The target is a FAS1-like dehydratase domain-containing protein from Actinomycetota, possibly a single domain of it: MTEIDFAQYIGQTTSKGVVTIERATVTAFAAAVLDSSKVYRNLDVAVAEGFANIPTPPTYFFSAAQSYGQWEEEQPKSERGATNPMAEVMGSLMATGGMILHGEQEFTYHRAVVVGEKLRQEGIVRDIYQKEKGDRTMTFVVIETTYTDSSDEVAVTTVMNLLHRS

The starting design is a 63-residue minibinder: DEFRILIKADIEHVRDENGKLRPDVELEITIEGSPETLEKYKVLFEFGGRQAQVLKERPIIIQ

Computed backbone of the complex, before any changes:
Amino acid sequence: MTEIDFAQYIGQTTSKGVVTIERATVTAFAAAVLDSSKVYRNLDVAVAEGFANIPTPPTYFFSAAQSYGQWEEEQPKSERGATNPMAEVMGSLMATGGMILHGEQEFTYHRAVVVGEKLRQEGIVRDIYQKEKGDRTMTFVVIETTYTDSSDEVAVTTVMNLLHRS
Amino acid sequence: DEFRILIKADIEHVRDENGKLRPDVELEITIEGSPETLEKYKVLFEFGGRQAQVLKERPIIIQ
Repeated sequence: MTEIDFAQYIGQTTSKGVVTIERATVTAFAAAVLDSSKVYRNLDVAVAEGFANIPTPPTYFFSAAQSYGQWEEEQPKSERGATNPMAEVMGSLMATGGMILHGEQEFTYHRAVVVGEKLRQEGIVRDIYQKEKGDRTMTFVVIETTYTDSSDEVAVTTVMNLLHRS
Repeated sequence: DEFRILIKADIEHVRDENGKLRPDVELEITIEGSPETLEKYKVLFEFGGRQAQVLKERPIIIQ
């Protein structure tokens, strides 16, 4: 039986990237989530609503920002041989069996984000902690990701919290 | 100007019509902010709950 010292992962970088918010991607995302609002499709409407450009839908940073707008030549150089601490933690947890019982993701928008912005993404392991419940171990994995603009101001902070039960 | 969106996923493991265990995910979305901020951005919150449903069960785990 191998005991994993999860404290070693706290503060480690889980991801780094650069994402550009693109109009076609925003419109496609809105369609995929069945949001027919003209704010995502008509710049004059977006401006009338007070945005500098077409805004991202509220959940855009859940998945779309990680899949689109990440141009290869704009990404920071990866360290060769480096492992992703998230993959190591989840791999260790799933190797013991058990299951994921719930997850939470919180998006704090310090301001709205609009088409045309280029944001630097950085994710870190914020915390990993365990609690005992009966004969089972509950492990909470907390990942924080920030999206920072060219003025070094954070536009969006996300926090993901996953619960694994042994 | 700040607002927060919290998505909670409760995962229940159920058997499908073939007896195979599958996750069944229930989503809850909470939107928080000052009344002034929520009014300012209300056009963005029209389909919050449906947006969470379409974001797929796996994106939380894949991150």

All structures and binding outcomes here are computed, and none has been measured.

The site has two parts. The binder's first strand pairs, through backbone hydrogen bonds, with a target strand from Gly103 to Tyr109. The binder's helix covers a largely hydrophobic target surface that includes Phe29, Val33, Phe51, Pro58 and Phe62, with polar groups at Asp35 and Thr59. Each design is made from the baseline, the best design so far, and its changes carry forward only if it improves on that baseline.

## Design 1: positions 44 and 54

Would changing Leu44 to Ser and Val54 to Phe be a step backward for this binder? Yes, predicted binding worsens. Leu44 nestles among target Tyr40, Phe51, Pro55 and Pro58, while Val54 meets target Val33. The variant cannot be placed reliably, so the cause is uncertain: serine may leave a hydrophobic hollow empty, or phenylalanine may crowd its neighbours.

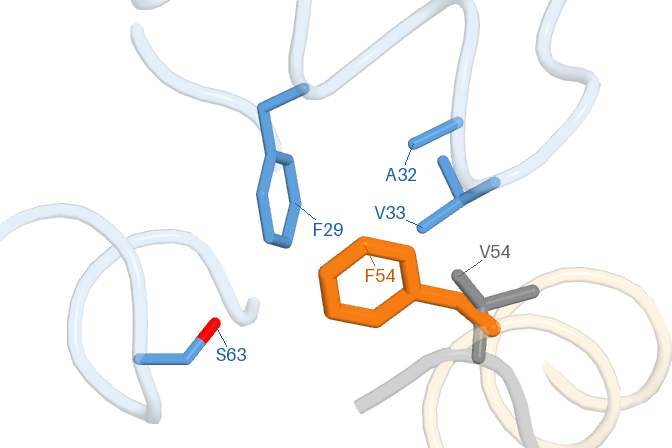
Val54 to Phe, with the old side chain gray, the new one orange, and target Phe29, Ala32, Val33 and Ser63 blue. In every panel, a dashed line is a polar contact in that particular model; the text counts only contacts that most of the models share.

## Design 2: positions 55 and 59

Do Leu55 to Ile and Pro59 to Val leave affinity intact? Yes, predicted affinity is about the same. Leucine reaches target Phe29, Thr59 and Phe62, whereas isoleucine only grazes target Val33. Position 59 has no steady partner either way. New contacts elsewhere, including binder Arg50 against target Leu34, may compensate.

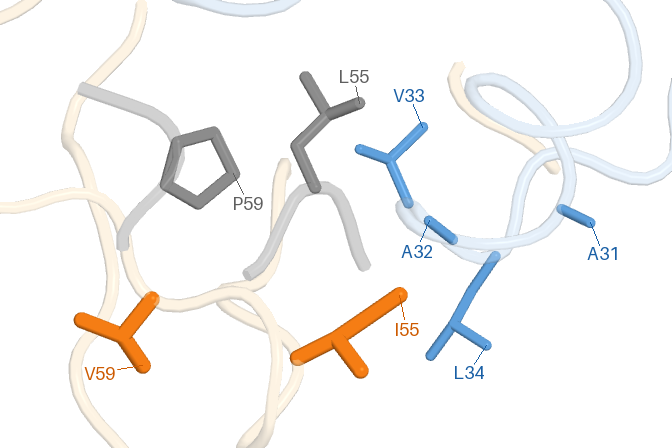
Leu55 to Ile and Pro59 to Val near target Val33 and Leu34, with the old binder overlaid on the new pose.

## Design 3: positions 3 and 45

How does binding fare with Phe3 to Asp and Phe45 to Asp? It is predicted to be impaired. Binder Phe3 rests against target Tyr109, and binder Phe45 against target Pro58. No dependable complex emerges with the aspartates, plausibly because charged groups are costly to bury where hydrophobic rings sat.

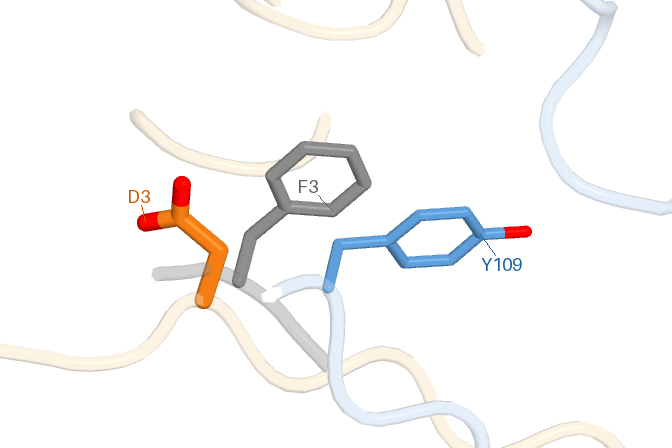
Phe3 to Asp beside target Tyr109.

## Design 4: positions 2 and 3

Do Glu2 to His and Phe3 to Pro reduce the binder's hold? Yes, the modelled hold is reduced, and the pose becomes uncertain. In the baseline, Glu2 hydrogen-bonds to target His110, and the Phe3 backbone pairs with target Tyr109. Proline lacks a backbone NH and could disrupt that pairing, though the histidine may also contribute.

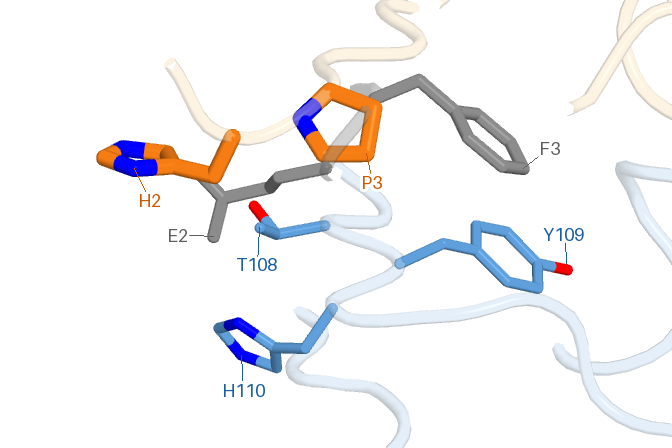
Glu2 to His and Phe3 to Pro, overlaid on the earlier pose by target Thr108, Tyr109 and His110.

## Design 5: positions 51 and 54

Would Gln51 to Glu and Val54 to Glu set the binder back? No, the prediction is more like standing still. Position 51 keeps a hydrogen bond to target Thr59 but loses its bond to target Asp35, as expected when an amide becomes a carboxylate. Position 54 shifts from target Val33 to Leu34. New bonds from the binder's strand to target His102 may offset the loss.

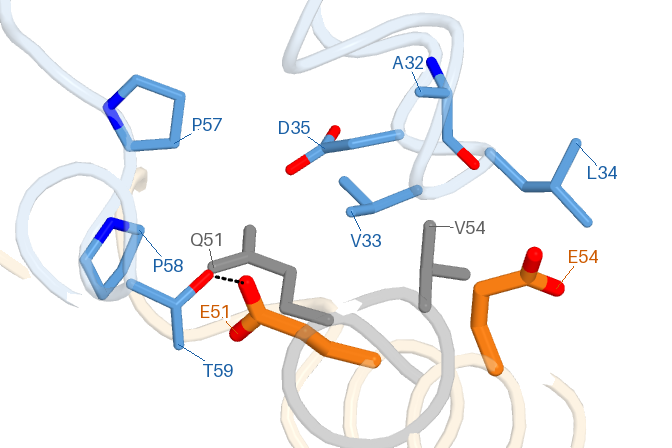
Gln51 to Glu and Val54 to Glu among target Val33, Leu34, Asp35 and Thr59.

## Design 6: positions 3 and 47

Does affinity survive Phe3 to Tyr and Phe47 to Asn? Yes, computed affinity is essentially intact. Tyrosine preserves both the packing and the backbone pairing with target Tyr109. Asn47 gives up target Leu34 but hydrogen-bonds to target Asp35, a natural partner for an amide.

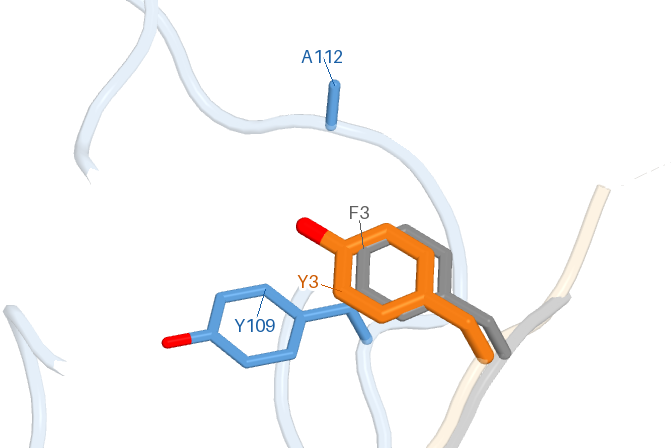
Phe3 to Tyr with target Tyr109 and Ala112.

## Design 7: positions 41 and 63

What becomes of binding with Tyr41 to Ile and Gln63 to Leu? Predicted binding is impaired, with no trustworthy pose. Tyr41 lies against target Phe51 and Ala112, while Gln63 has no regular partner. Losing the broad aromatic ring is therefore the likelier cause, although it is not tested alone.

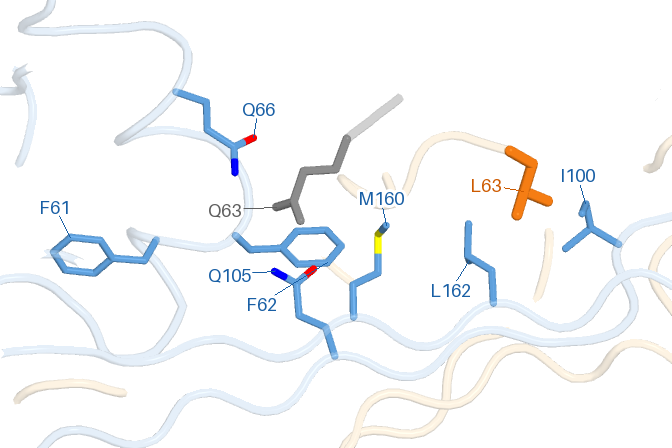
Gln63 to Leu, overlaid on the earlier pose near target Phe62, Ile100 and Gln105.

## Design 8: positions 43 and 60

Do Val43 to Pro and Ile60 to Gly loosen the hold? No, the predicted hold is much the same. Position 43 trades target Val39 and Phe51 for Glu49, and position 60 lets go of target Phe62. Proline may be tolerated because it sits near the start of the helix, where a backbone NH is less needed.

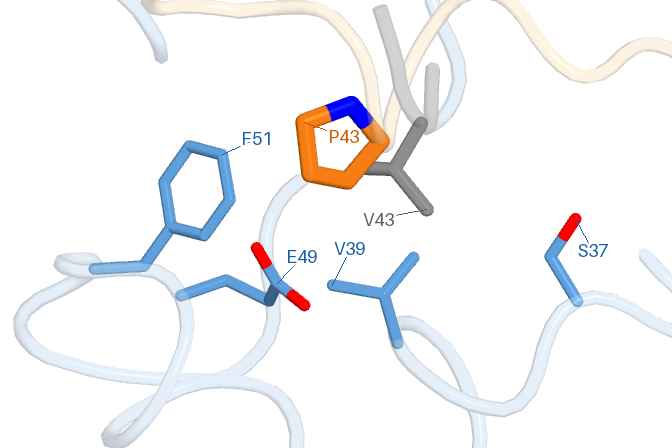
Val43 to Pro near target Val39, Glu49 and Phe51.

## Design 9: positions 56 and 60

Would Lys56 to Trp and Ile60 to Ala be a step backward? No, they are a predicted step forward, and both enter the baseline. Lys56 has no lasting contact, whereas tryptophan reaches target His102 and Gln105. Ala60 gives up target Phe62. The large ring probably helps by burying more surface, though the changes are not separated.

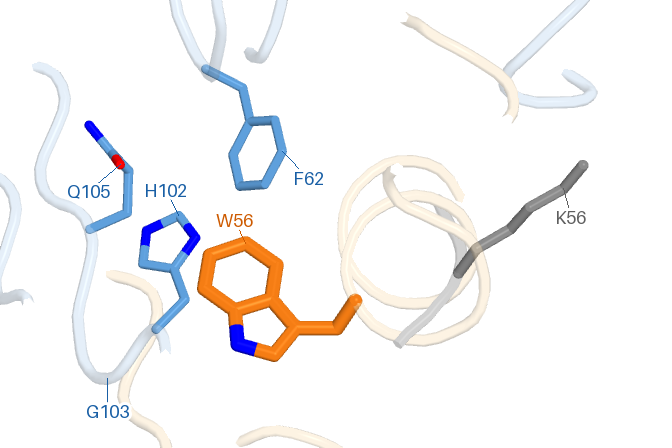
Lys56 to Trp by target Phe62, His102 and Gln105, with the old binder overlaid on the new pose.

## Design 10: positions 43 and 44

Do Val43 to Ser and Leu44 to Ala leave affinity intact? No, predicted affinity drops, and the binder's placement becomes doubtful. The original pair covers a patch including target Val39, Tyr40, Phe51 and Pro55, which smaller side chains would probably leave exposed. Design 1 also shortens Leu44, which points toward that position.

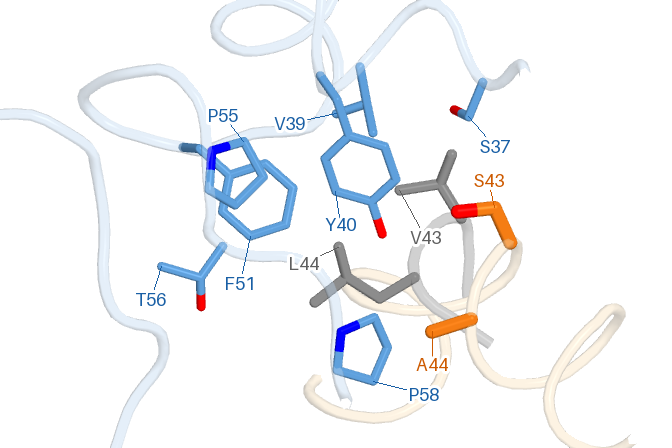
Val43 to Ser and Leu44 to Ala, overlaid on the earlier pose against target Val39, Tyr40, Phe51 and Pro55.

## Design 11: positions 13 and 62

How does binding respond to His13 to Ile and Ile62 to Ala? Predicted binding improves, and this becomes the baseline. Ile13 meets target Met99, a good hydrophobic match that histidine does not maintain in the preceding baseline. Position 62 leaves target Phe29 and Val33 and only brushes Ser63 and Ala65. Binder Ile11 also gains backbone pairing with target Leu101, so a longer paired strand may contribute.

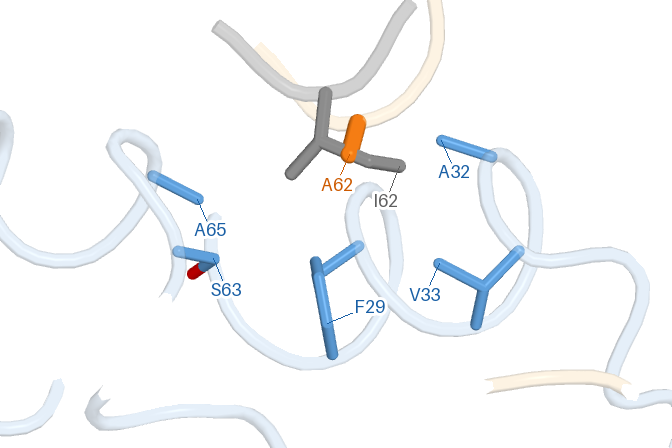
Ile62 to Ala with target Phe29, Val33, Ser63 and Ala65.

## Design 12: positions 3 and 62

Do Phe3 to Lys and Ala62 to Val weaken the hold? Yes, the predicted hold is greatly reduced, and no convincing pose remains. Ala62 makes little contact, whereas Phe3 leans on target Tyr109. Among replacements for Phe3, only tyrosine appears in a design that holds its ground, suggesting that an aromatic ring matters here.

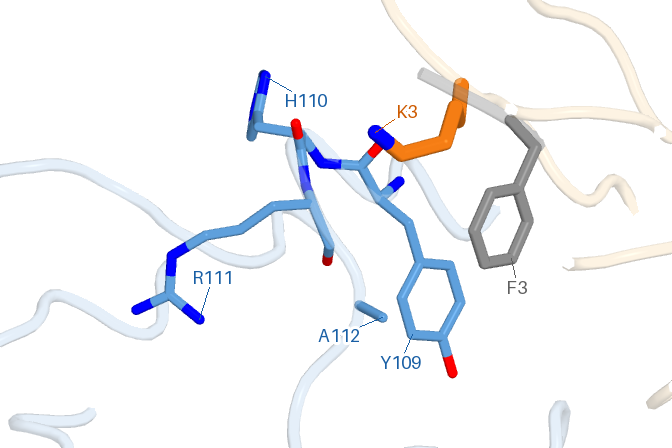
Phe3 to Lys beside target Tyr109, His110, Arg111 and Ala112.

## Design 13: positions 4 and 41

Would Arg4 to His and Tyr41 to Trp be a setback? Yes, modelled binding worsens sharply. Histidine replaces the salt bridge to target Glu106 with a hydrogen bond. Trp41 keeps target Phe51 and Ala112 and adds Arg111. Losing the charge pair may hurt, but these modest contact differences do not explain so large a drop.

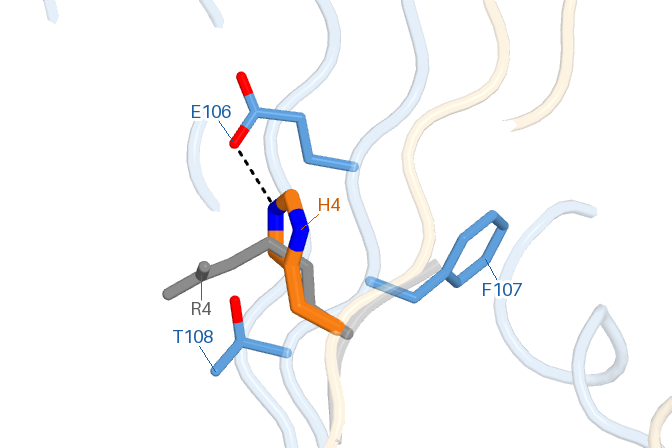
Arg4 to His with target Glu106, Phe107 and Thr108.

## Design 14: positions 6 and 9

Is affinity preserved with Leu6 to Arg and Ala9 to Gly? No, computed affinity drops. Arg6 gains a salt bridge to target Glu106, yet binder positions 9 and 10 lose hydrogen bonds to target His102, and Ile11 unpairs from target Leu101. Flexible glycine may loosen the strand by more than the new salt bridge repays.

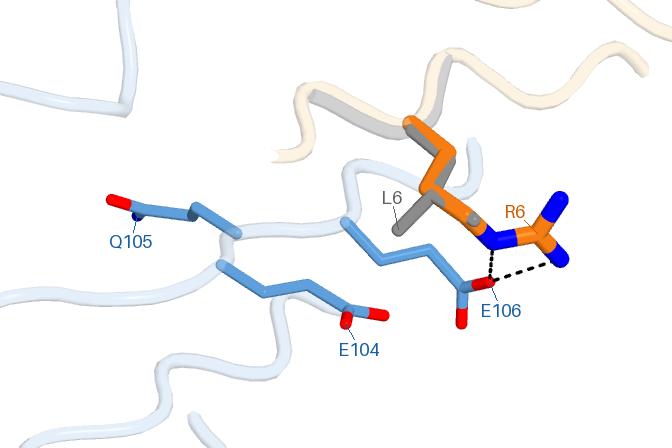
Leu6 to Arg with target Glu104, Gln105 and Glu106.

## Design 15: positions 4 and 41 again

What happens to binding with Arg4 to Glu and Tyr41 to Ile? It is predicted to be severely impaired, with no reliable complex. Glutamate would face its own charge at target Glu106, and isoleucine removes the ring beside target Phe51. Design 7 shares Ile41 and falls less, hinting at added repulsion here, though its baseline and accompanying change differ.

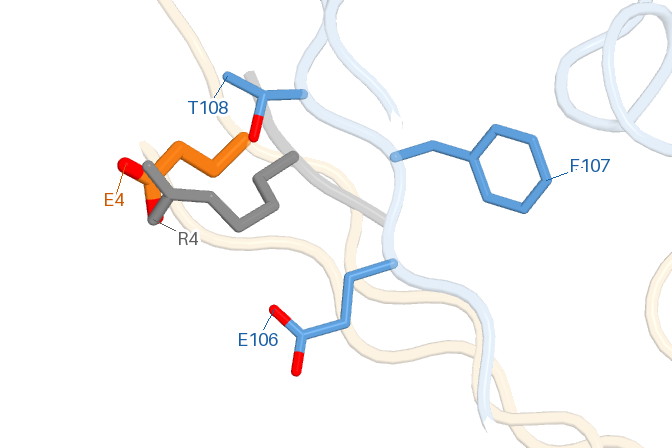
Arg4 to Glu with target Glu106, Phe107 and Thr108.

## Design 16: positions 2 and 44

Do Glu2 to Asp and Leu44 to Pro reduce the hold? Yes, the expected hold is far weaker, and the pose is unresolved. Proline removes the leucine that fits against target Tyr40, Phe51, Pro55 and Pro58, and may distort the helix. The shorter Asp2 might also struggle to reach target His110.

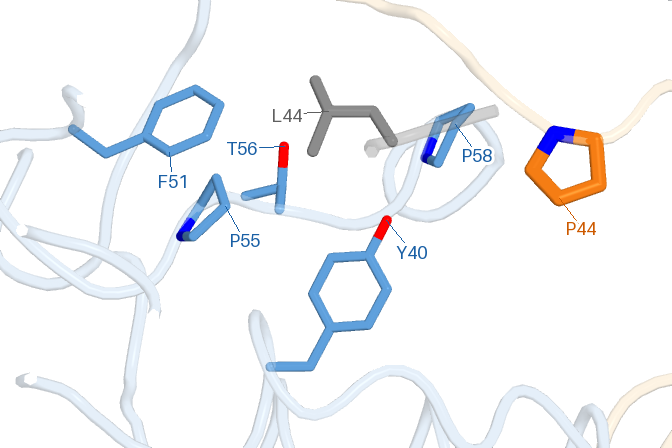
Leu44 to Pro, overlaid on the earlier pose among target Tyr40, Phe51, Pro55 and Pro58.

## Design 17: positions 47 and 59

Would Phe47 to Asn and Pro59 to Asn be a step backward? No, they are a large predicted step forward, and both join the baseline. Asn47 hydrogen-bonds to target Asp35. Unlike proline, Asn59 touches target Phe62 and makes a backbone hydrogen bond to target His102. Binder Trp56 also engages that histidine, while the binder's strand loses bonds to target Leu101 and His102.

Design 6 contains Asn47 without a gain, so removing Pro59 may be what helps, perhaps by freeing the binder's tail to settle against the target. Neither change is tested alone.

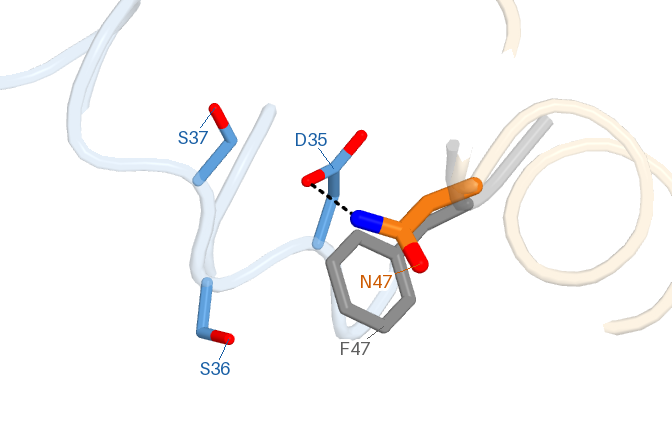
Phe47 to Asn by target Asp35, Ser36 and Ser37.

## Design 18: positions 26 and 62

Do Glu26 to Asp and Ala62 to Ile leave affinity intact? Yes, predicted affinity is about level, so the baseline stays. Position 26 has no stable target contact in either form. Ile62 keeps alanine's backbone pairing with target Ile100 and adds contact with target Leu101 and His102, but binder Asn59 loses its bond to that histidine. These effects may cancel.

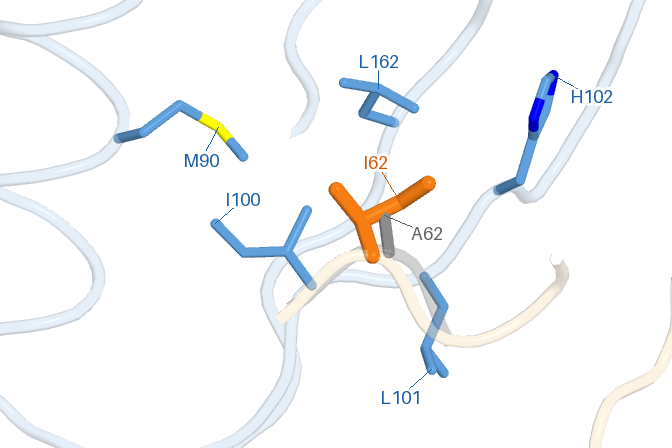
Ala62 to Ile near target Ile100, Leu101 and His102.

## What the target wants

Design 17 is the best overall and is predicted to bind far better than the start. It carries His13 to Ile, Phe47 to Asn, Lys56 to Trp, Pro59 to Asn, Ile60 to Ala and Ile62 to Ala.

Its sequence is: DEFRILIKADIEIVRDENGKLRPDVELEITIEGSPETLEKYKVLFENGGRQAQVLWERNAIAQ

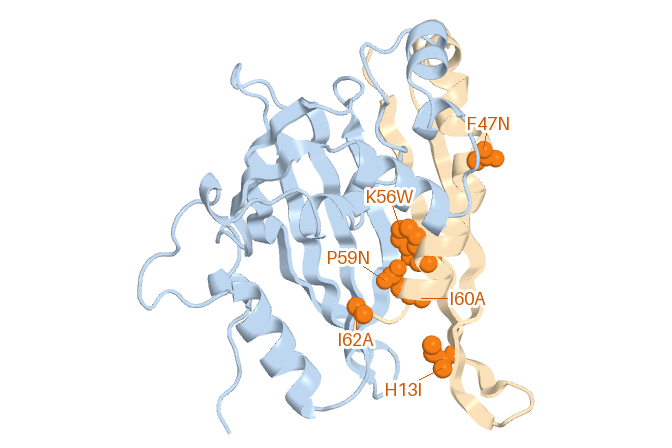
The final complex, with the target pale blue, the binder pale orange, and side chains that differ from the start as orange spheres.

The predictions favor a binder strand paired along target Gly103 to Tyr109, with an aromatic ring at binder position 3, arginine at 4 opposite target Glu106, and a hydrophobic residue at 13 for target Met99. On the binder's helix, they favor Tyr41 and Leu44 against the patch around target Phe51, hydrogen-bonding groups at 47 and 51 for target Asp35 and Thr59, and tryptophan at 56 beside target His102. With asparagine at 59 and alanines at 60 and 62, the binder's tail pairs with the backbone of target Ile100 and His102.

Binder positions 43, 51, 55 and 60 tolerate some variety. Since the changes come in pairs, individual preferences remain inferences, but the predictions argue against charge or proline at 3, losing the positive charge at 4, glycine at 9, replacing Tyr41, and a small residue or proline at 44.